The target is bacterial Ribonuclease 3.

Target sequence: MSSQEGVYIQLLVQEEKNVLNAISFLKLPGCIGKDTLFVALVHKSYAYENSGENRKLISNERLEFLGDAVLELVISEFLFNNYDLTEGEMSKARAVIGSETILSKVAQNIGLNNFLFLGKGEEMQGGRKKSSILSDALEALFAAIYLCCGYEKVKEYIINNMKEYIEDAVEGNLFLDYKTKLQEITQDYAKKLPEYILLNVSGPPHSRKYKVAVKLEDKILGIGEGFSKKFAEQLAAKAACEKIIEDKKEGKERNFKNGQSKKD

Starting nanobody, numbered sequentially along the chain: QVKLEESGGGLVQAGGSLRLSCAASGSTRGGYRMGWFRQAPGKEREFVADIRALTKTTYYADSVKGRFTIYRDNYKNTVYLQMNSLKPEDTAVYYCNAINSRRNQEYWGQGTQVTVSS

In silico complex, binder last:
């Protein structure tokens, strides 16, 4: 007991009931500690509202900090051991897998949102569905499993619950930023948006190969191919960005601004 | 860089069974969607089945659903196609296929003949 905190912290009956239900529902390893799991489920709004002279609660923020590192290690190790990816490709895949978007989807899929302790104000504002709150809680949950059960248990839990997203990221759900970059370039000096045109599709419905061109007005700027339309578009945009940079060195930027580009 | 070797084809009576195998070499790390296409004489190559590496999610052509089962052993880098209740129209050269969508890489085996006699 620490006199600096003022009181011992005990779980309320409803808090303990919720934590025990979470252990079962989330399929957590039996080594998970109720106290550590409780902290992982506590959003700072709940800790603020439910702390007072007799009770001091801590939020999941420190567990989130640790959980971010645990997740990064698990994903880095998994990519390194299982895929022929470059360091750059592994870095991009890891960033997508650990993104707020993906972590919030995983949290919802396992039902973590149902067990969060939120303050009344945060609950009324829809905090139980906010992606940042869900993402942070999931990382805190990973930290709790790590602290109570060790690395191999949390690795198993992470991989089992994130398999589909890991595979999607590796297979080409990494978004190259070239479409956004091309849009910015063409808006800046040509006041026009690029247009993507599907040239060809082959293969079965769930594994099609796409060939895409990107145009500005009637001029083809680039062509890309890939096993998703989105990836083919990114490669077309990459080629276009490279061509525009080369054309600027040779003064062809004037032709775009005048709208005198030759049709493909 | 990836080589695919099919085996298990042959002659079988209608209603019979065969199991095709496709072993991948040259790539020791997963991430390939692997599967089977087939081509009957005078026809275009058509999709039969495939399976994802990590999730093991499977897809089947409508013509083979319920009769064929695809599965994989990632330790052996091998995909299998269990073909049951075979029909004469299943007669074709069966090709193993591996796709790395991230790298825009696609590999094919040389094919194995399956002949279903009436």
């Amino acid at each position: 007991m620490s006199s600096q905190e003022g009181v011992y912290i005990q779980l309320l009956v409803q808090e303990e009931k919720n934590v025990l239900n979470a252990i079962s529902f989330l399929k957590l390893p039996g080594c998970i500690g109720k106290d550590t799991l409780f902290v992982a489920l506590v959003h700072k709004s709940y800790a603020y509202e439910n702390s007072g002279e007799n009770r001091k609660l801590i939020s999941n923020e420190r567990l989130e900090f640790l959980g971010d590192a645990v997740l990064e290690l698990v994903i880095s190790e998994f990519l390194f051991n299982n895929y022929d990816l470059t360091e750059g490709e592994m870095s991009k895949a890891r960033a997508v897998i650990g993104s707020e978007t993906i972590l919030s989807k995983v949290a919802q899929n396992i039902g973590l949102n149902n067990f969060l302790f939120l303050g009344k104000g945060e609950e009324m504002q829809g905090g139980r569905k906010k992606s940042s709150i869900l993402s942070d809680a999931l990382e805190a949950l990973f930290a709790a499993i790590y602290l109570c059960c060790g690395y191999e248990k949390v690795k198993e839990y992470i991989i089992n619950n994130m398999k589909e997203y890991i595979e999607d990221a590796v297979e080409g759900n990494l978004f190259l930023d070239y479409k956004t970059k091309l849009q910015e370039i063409t808006q800046d000096y040509a006041k026009k948006l690029p247009e993507y045109i599907l040239l060809n599709v082959s293969g079965p419905p769930h594994s099609r190969k796409y060939k895409v061109a990107v145009k500005l007005e009637d001029k083809i700027l680039g062509i890309g191919e890939g096993f998703s339309k989105k990836f083919a578009e990114q490669l077309a945009a990459k080629a276009a960005c490279e061509k525009i940079i080369e054309d600027k060195k040779e003064g062809k930027e004037r032709n775009f601004k005048n709208g005198q580009s030759k049709k493909d | 860089q990836v080589k695919l070797e099919e085996s298990g084809g042959g002659l079988v009576q209608a209603g019979g069974s065969l199991r095709l195998s496709c072993a991948a070499s040259g790539s020791t790390r997963g991430g390939y969607r692997m599967g089977w296409f087939r081509q009957a004489p005078g026809k275009e190559r058509e999709f039969v089945a495939d399976i994802r590496a990590l999730t093991k999610t499977t897809y089947y052509a409508d013509s083979v659903k319920g009769r064929f089962t695809i599965y994989r052993d990632n330790y052996k880098n091998t995909v299998y196609l269990q073909m049951n209740s075979l029909k004469p129209e299943d007669t074709a050269v069966y090709y193993c296929n591996a796709i790395n969508s991230r790298r825009n890489q696609e590999y094919w085996g040389q094919g194995t003949q399956v002949t279903v006699s009436s």

Every structure and binding outcome here comes from computational prediction, and none has been measured.

When introduced together into this binder, R29N and R33Y in CDR1 and T55K in CDR2 are predicted to impair binding to the target. The swaps remove two arginines and add a lysine, changing both charge and shape. Neither this mutant nor the starting design can be placed reliably on the target, so there are no contacts to explain the result. The starting design remains the current lead.

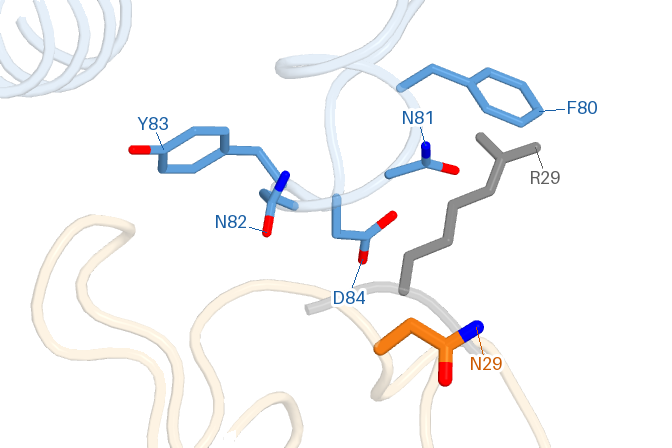
R29N near target residues Phe80 to Asp84, with the old side chain in gray, the new one in orange and the target's residues in blue. In every panel, a dashed line is a polar contact in that particular model; only those that persist from model to model count as bonds in the text.

With G30S in CDR1, the predicted association with the target seems to deteriorate. Serine adds a small polar side chain and restricts a backbone that glycine leaves flexible. Again there is no dependable model of the complex, and the swap is dropped.

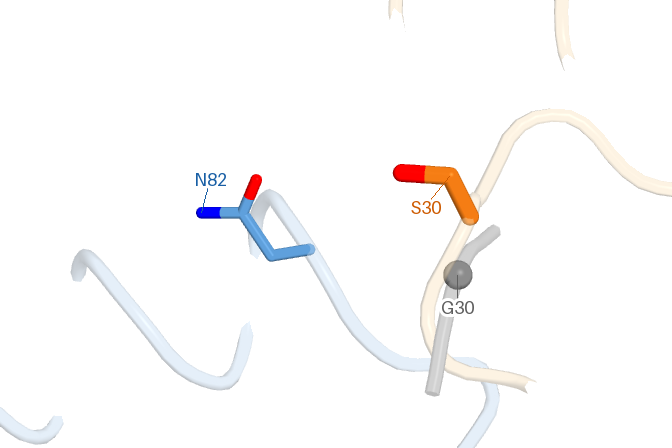
G30S beside target Asn82.

In the G30K mutant, the computed bond with the target is weaker than in the current lead. The binding geometry is still unresolved. Since a short neutral side chain and a long charged one both do worse, this part of CDR1 may need glycine's flexibility or small size. Gly30 stays.

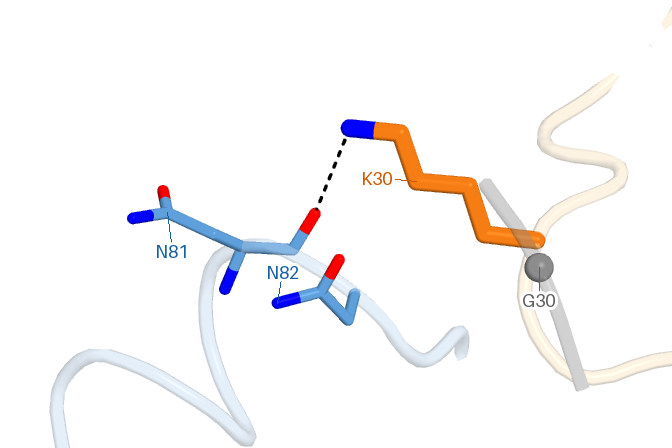
G30K beside target Asn81 and Asn82.

Set against the current lead, R52K in CDR2 is predicted to bind less well. Lysine keeps the positive charge but lacks arginine's flat guanidinium group, which can donate hydrogen bonds in several directions. That could matter, though no trustworthy placement is available to show it. The binder keeps Arg52.

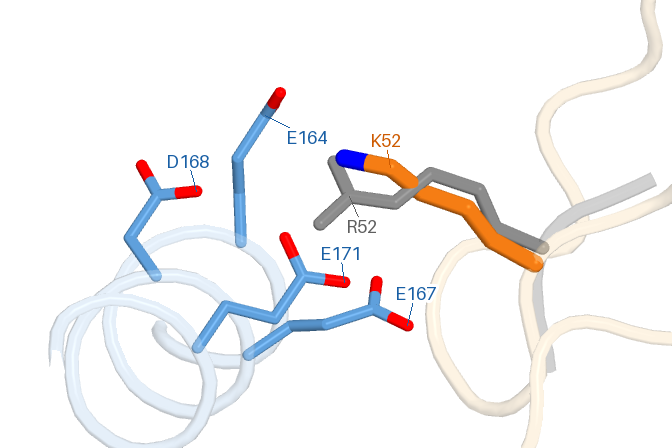
R52K near target Glu164, Glu167, Asp168 and Glu171.

When introduced into CDR3, S101V improves predicted binding. The complex now takes on a well-defined arrangement, in which the binder's Val101 rests against Glu171 on a target helix. Glutamate has a short hydrocarbon stretch below its charged tip, and valine may make a better neighbor for it than serine does. This mutant becomes the current lead.

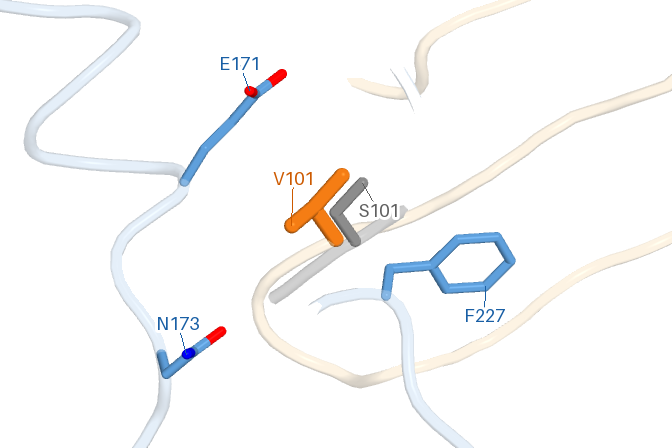
S101V with target Glu171, Asn173 and Phe227.

With R52E in CDR2, the modelled association seems to deteriorate. In the current lead, Arg52 lies against target Glu167 and forms salt bridges with Glu167, Asp168 and Glu171, an acidic patch on that same helix. Glu52 makes no lasting contact, as expected for a negative charge facing other negative charges.

The losses spread to CDR1, where Arg29 lets go of target Asn81 and Tyr83, and Arg33 loses its salt bridge to target Glu171. Taken with the lysine result, this suggests that position 52 needs arginine's geometry as well as its charge. The lead is unchanged.

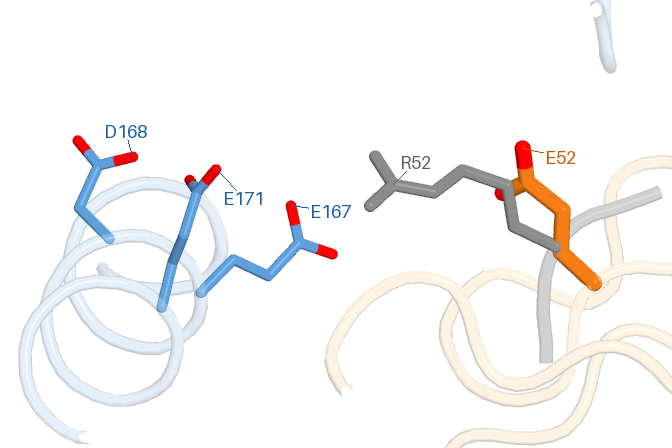
R52E facing target Glu167, Asp168 and Glu171.

In the L54S mutant, another CDR2 swap, the predicted bond is far weaker than in the current lead. The binder's Leu54 nestles among target Phe78, Lys163, Ile166 and Glu167, all in helices, and its backbone hydrogen-bonds to Glu167. With serine, the complex no longer has a reliable fit. Phenylalanine, isoleucine and the carbon stems of the charged residues offer a greasy surface that serine is probably too small and polar to cover. Leu54 is retained.

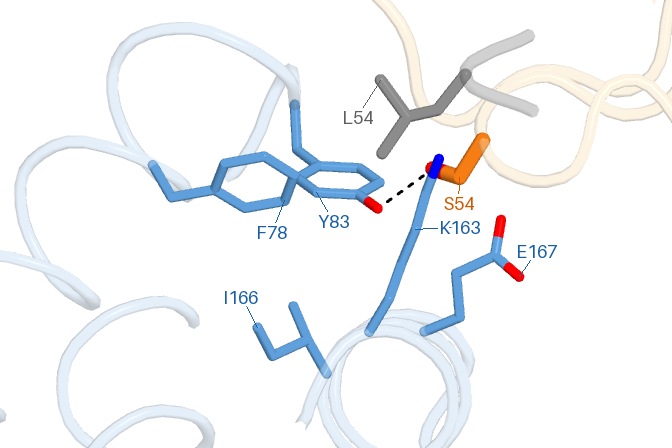
L54S among target Phe78, Tyr83, Lys163, Ile166 and Glu167.

Compared with the current lead, L54K is predicted to bind much less well. Lysine is long enough to reach the surface that leucine covers, yet the binder again finds no clear placement. Size alone therefore seems insufficient. Putting a charge beside target Phe78 and Ile166, and close to the positive Lys163, is likely to be costly, and the swap is discarded.

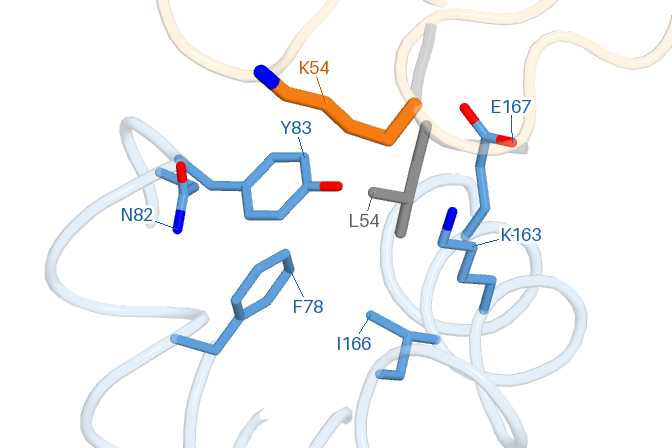
L54K laid onto the earlier design's pose, with target Phe78, Lys163, Ile166 and Glu167.

When introduced into CDR3, R103W severely impairs predicted binding. The binder's Arg103 forms a salt bridge with target Glu89 and a hydrogen bond to the backbone of Asp84, in a target loop. With tryptophan, the binding mode becomes uncertain. Its bulky, neutral ring cannot replace the charge pairing, which plausibly helps anchor CDR3. Arg103 stays.

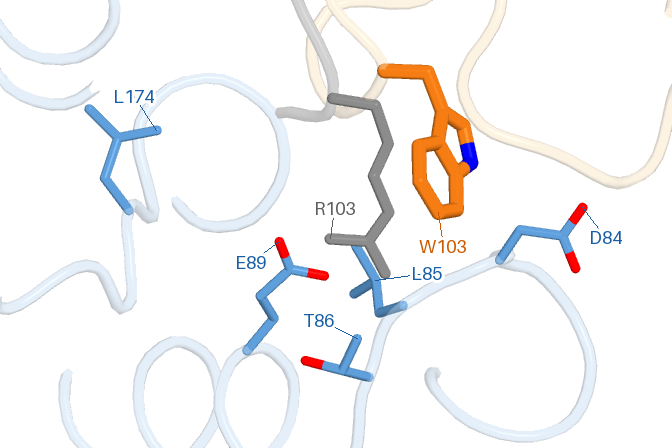
R103W near target Asp84, Leu85 and Glu89.

With G31N in CDR1, the computed association seems to improve. The binder's Gly31 only grazes target Tyr83 and Glu171. Asn31 sits against Tyr83 and Val170 and hydrogen-bonds to Glu167, so it appears to fill unused space while offering an amide to the acidic helix. The swap joins S101V in the current lead.

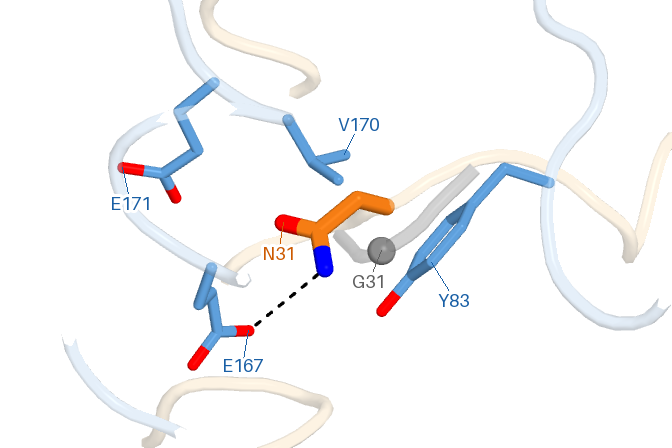
G31N with target Tyr83, Glu167, Val170 and Glu171.

In the A53W mutant, the predicted bond is about as strong as in the current lead. Trp53, in CDR2, keeps alanine's backbone hydrogen bond to target Glu167 and lays its ring against Asn82 and Tyr83.

CDR1 adjusts as well. Arg29 gains contact with target Asn82, Gly30 makes a backbone-to-backbone hydrogen bond with that residue, and Asn31 bonds to the backbone of target Asp84. However, Asn31 gives up its hydrogen bond to Glu167 and its contact with Val170. The gains and losses seem to cancel, and the lead keeps Ala53.

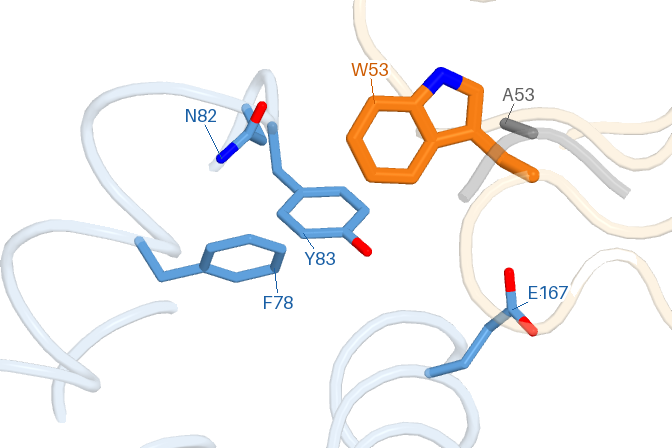
A53W with target Phe78, Asn82, Tyr83 and Glu167.

Against the current lead, the mutant combining R29S in CDR1, Y59F in CDR2 and R103L in CDR3 is predicted to bind far less well. In the lead, Arg29 hydrogen-bonds to the backbone of target Phe80, Asn81 and Tyr83 and leans on Tyr83. Tyr59 touches target His206, while Arg103 holds target Asp84 and Glu89.

The mutant cannot be positioned with any certainty. Losing Arg103 fits the earlier tryptophan result, but serine also lacks the reach of Arg29, and the three effects cannot be separated. None of these swaps is kept.

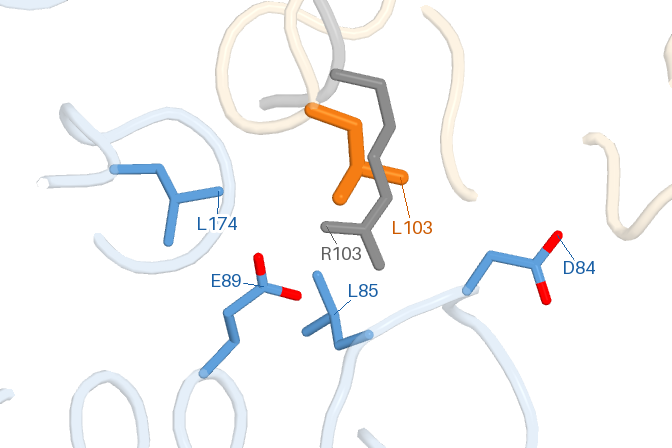
R103L near target Asp84, Leu85, Glu89 and Leu174.

When introduced at the start of CDR2, D50H improves predicted binding. The binder's Asp50 touches and hydrogen-bonds to target His206, whereas His50 only brushes it. Nearby contacts also disappear: Arg33 releases the backbone of His206, Tyr59 leaves that residue, and framework Phe47 leaves target Pro204.

These losses do not explain the gain. Removing a negative charge may help against an acidic surface, and the contacts around His206 may simply contribute little. D50H is carried into the current lead.

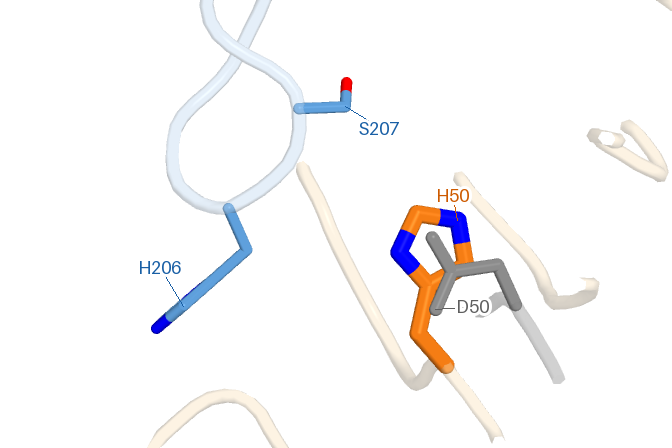
D50H beside target His206 and Ser207.

With A53W in CDR2 plus N97H and E106Q in CDR3, the predicted association seems to improve. The binder shifts on the target. Trp53 again meets target Asn82 and Tyr83 while preserving the backbone bond to Glu167. Position 97 makes no persistent contact before or after, and Gln106 loses the contact Glu106 had with target Phe227.

In CDR1, Arg29 trades its bonds to the backbone of target Phe80 and Tyr83 for one to Asn81. Gly30 pairs with the backbone of target Asn82, and Asn31 leaves Tyr83 and bonds to the backbone of Asp84. A53W alone made little difference before His50 was present, so no single swap can take the credit, though E106Q does remove another negative charge. All three enter the current lead.

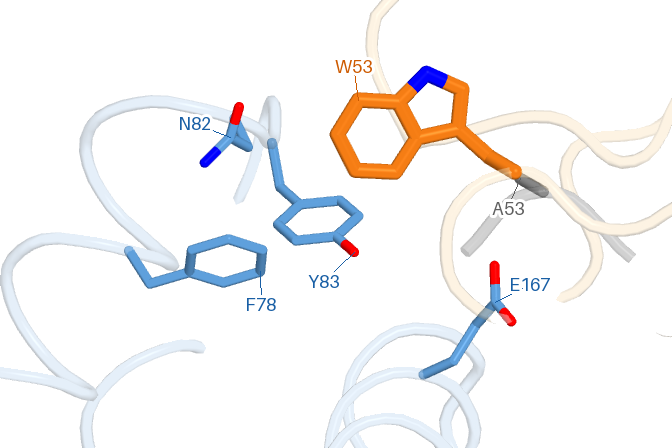
A53W with target Phe78, Asn82, Tyr83 and Glu167.

In the L54R mutant, the modelled bond is much weaker than in the current lead. Leu54 in CDR2 still occupies the site formed by target Phe78, Lys163, Ile166 and Glu167, and arginine leaves the complex without a credible arrangement. Serine, lysine and arginine all point to the same inference: this site prefers a nonpolar side chain, despite the acidic residues nearby. The swap is not kept.

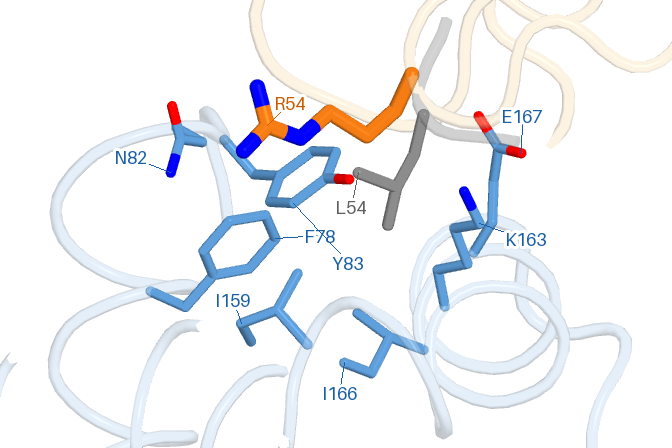
L54R laid onto the earlier design's pose, with target Phe78, Ile159, Lys163, Ile166 and Glu167.

The best design overall carries G31N, D50H, A53W, N97H, S101V and E106Q. It is predicted to bind far better than the starting design, with a confidently modelled interface.

Final sequence: QVKLEESGGGLVQAGGSLRLSCAASGSTRGNYRMGWFRQAPGKEREFVAHIRWLTKTTYYADSVKGRFTIYRDNYKNTVYLQMNSLKPEDTAVYYCHAINVRRNQQYWGQGTQVTVSS

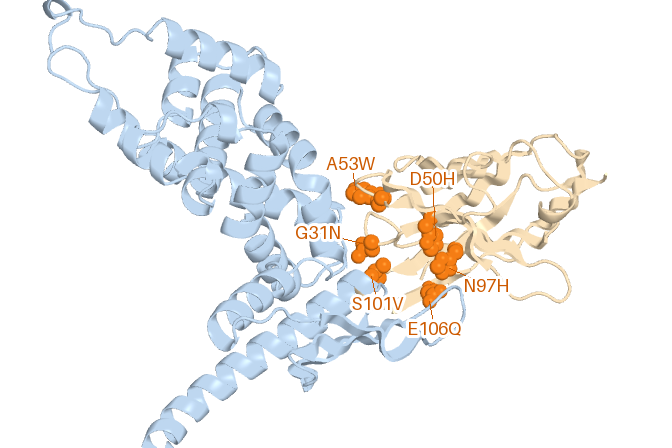
The whole final complex, with the target in pale blue, the binder in pale orange and the side chains that differ from the start as orange spheres.

For this target, the predictions favor a hydrophobic anchor flanked by arginines. The binder's Leu54 covers the nonpolar site at target Phe78 and Ile166. Arg52 pairs with target Glu167, Asp168 and Glu171, and Arg33 adds a salt bridge to Glu171. The binder's backbone at positions 53 to 55, along with the Thr55 side chain, hydrogen-bonds to target Glu167.

In CDR3, the predictions favor a small nonpolar valine at 101 against target Glu171, and arginine at 103 paired with target Glu89. Arg102, never varied here, also bridges to Glu89 and bonds to the backbone of target Ala169 and Val170. In CDR1, they favor Arg29, Gly30 and Asn31, which bond to the target backbone at Asn81, Asn82 and Asp84. Position 53 accommodates tryptophan without clearly needing it, and position 50 does better with histidine than aspartate.

The predictions argue against polar or charged side chains at binder position 54, lysine or glutamate at 52, tryptophan at 103 and, more tentatively, any side chain at 30. They give little reason to preserve contacts with target Pro204, His206 or Phe227.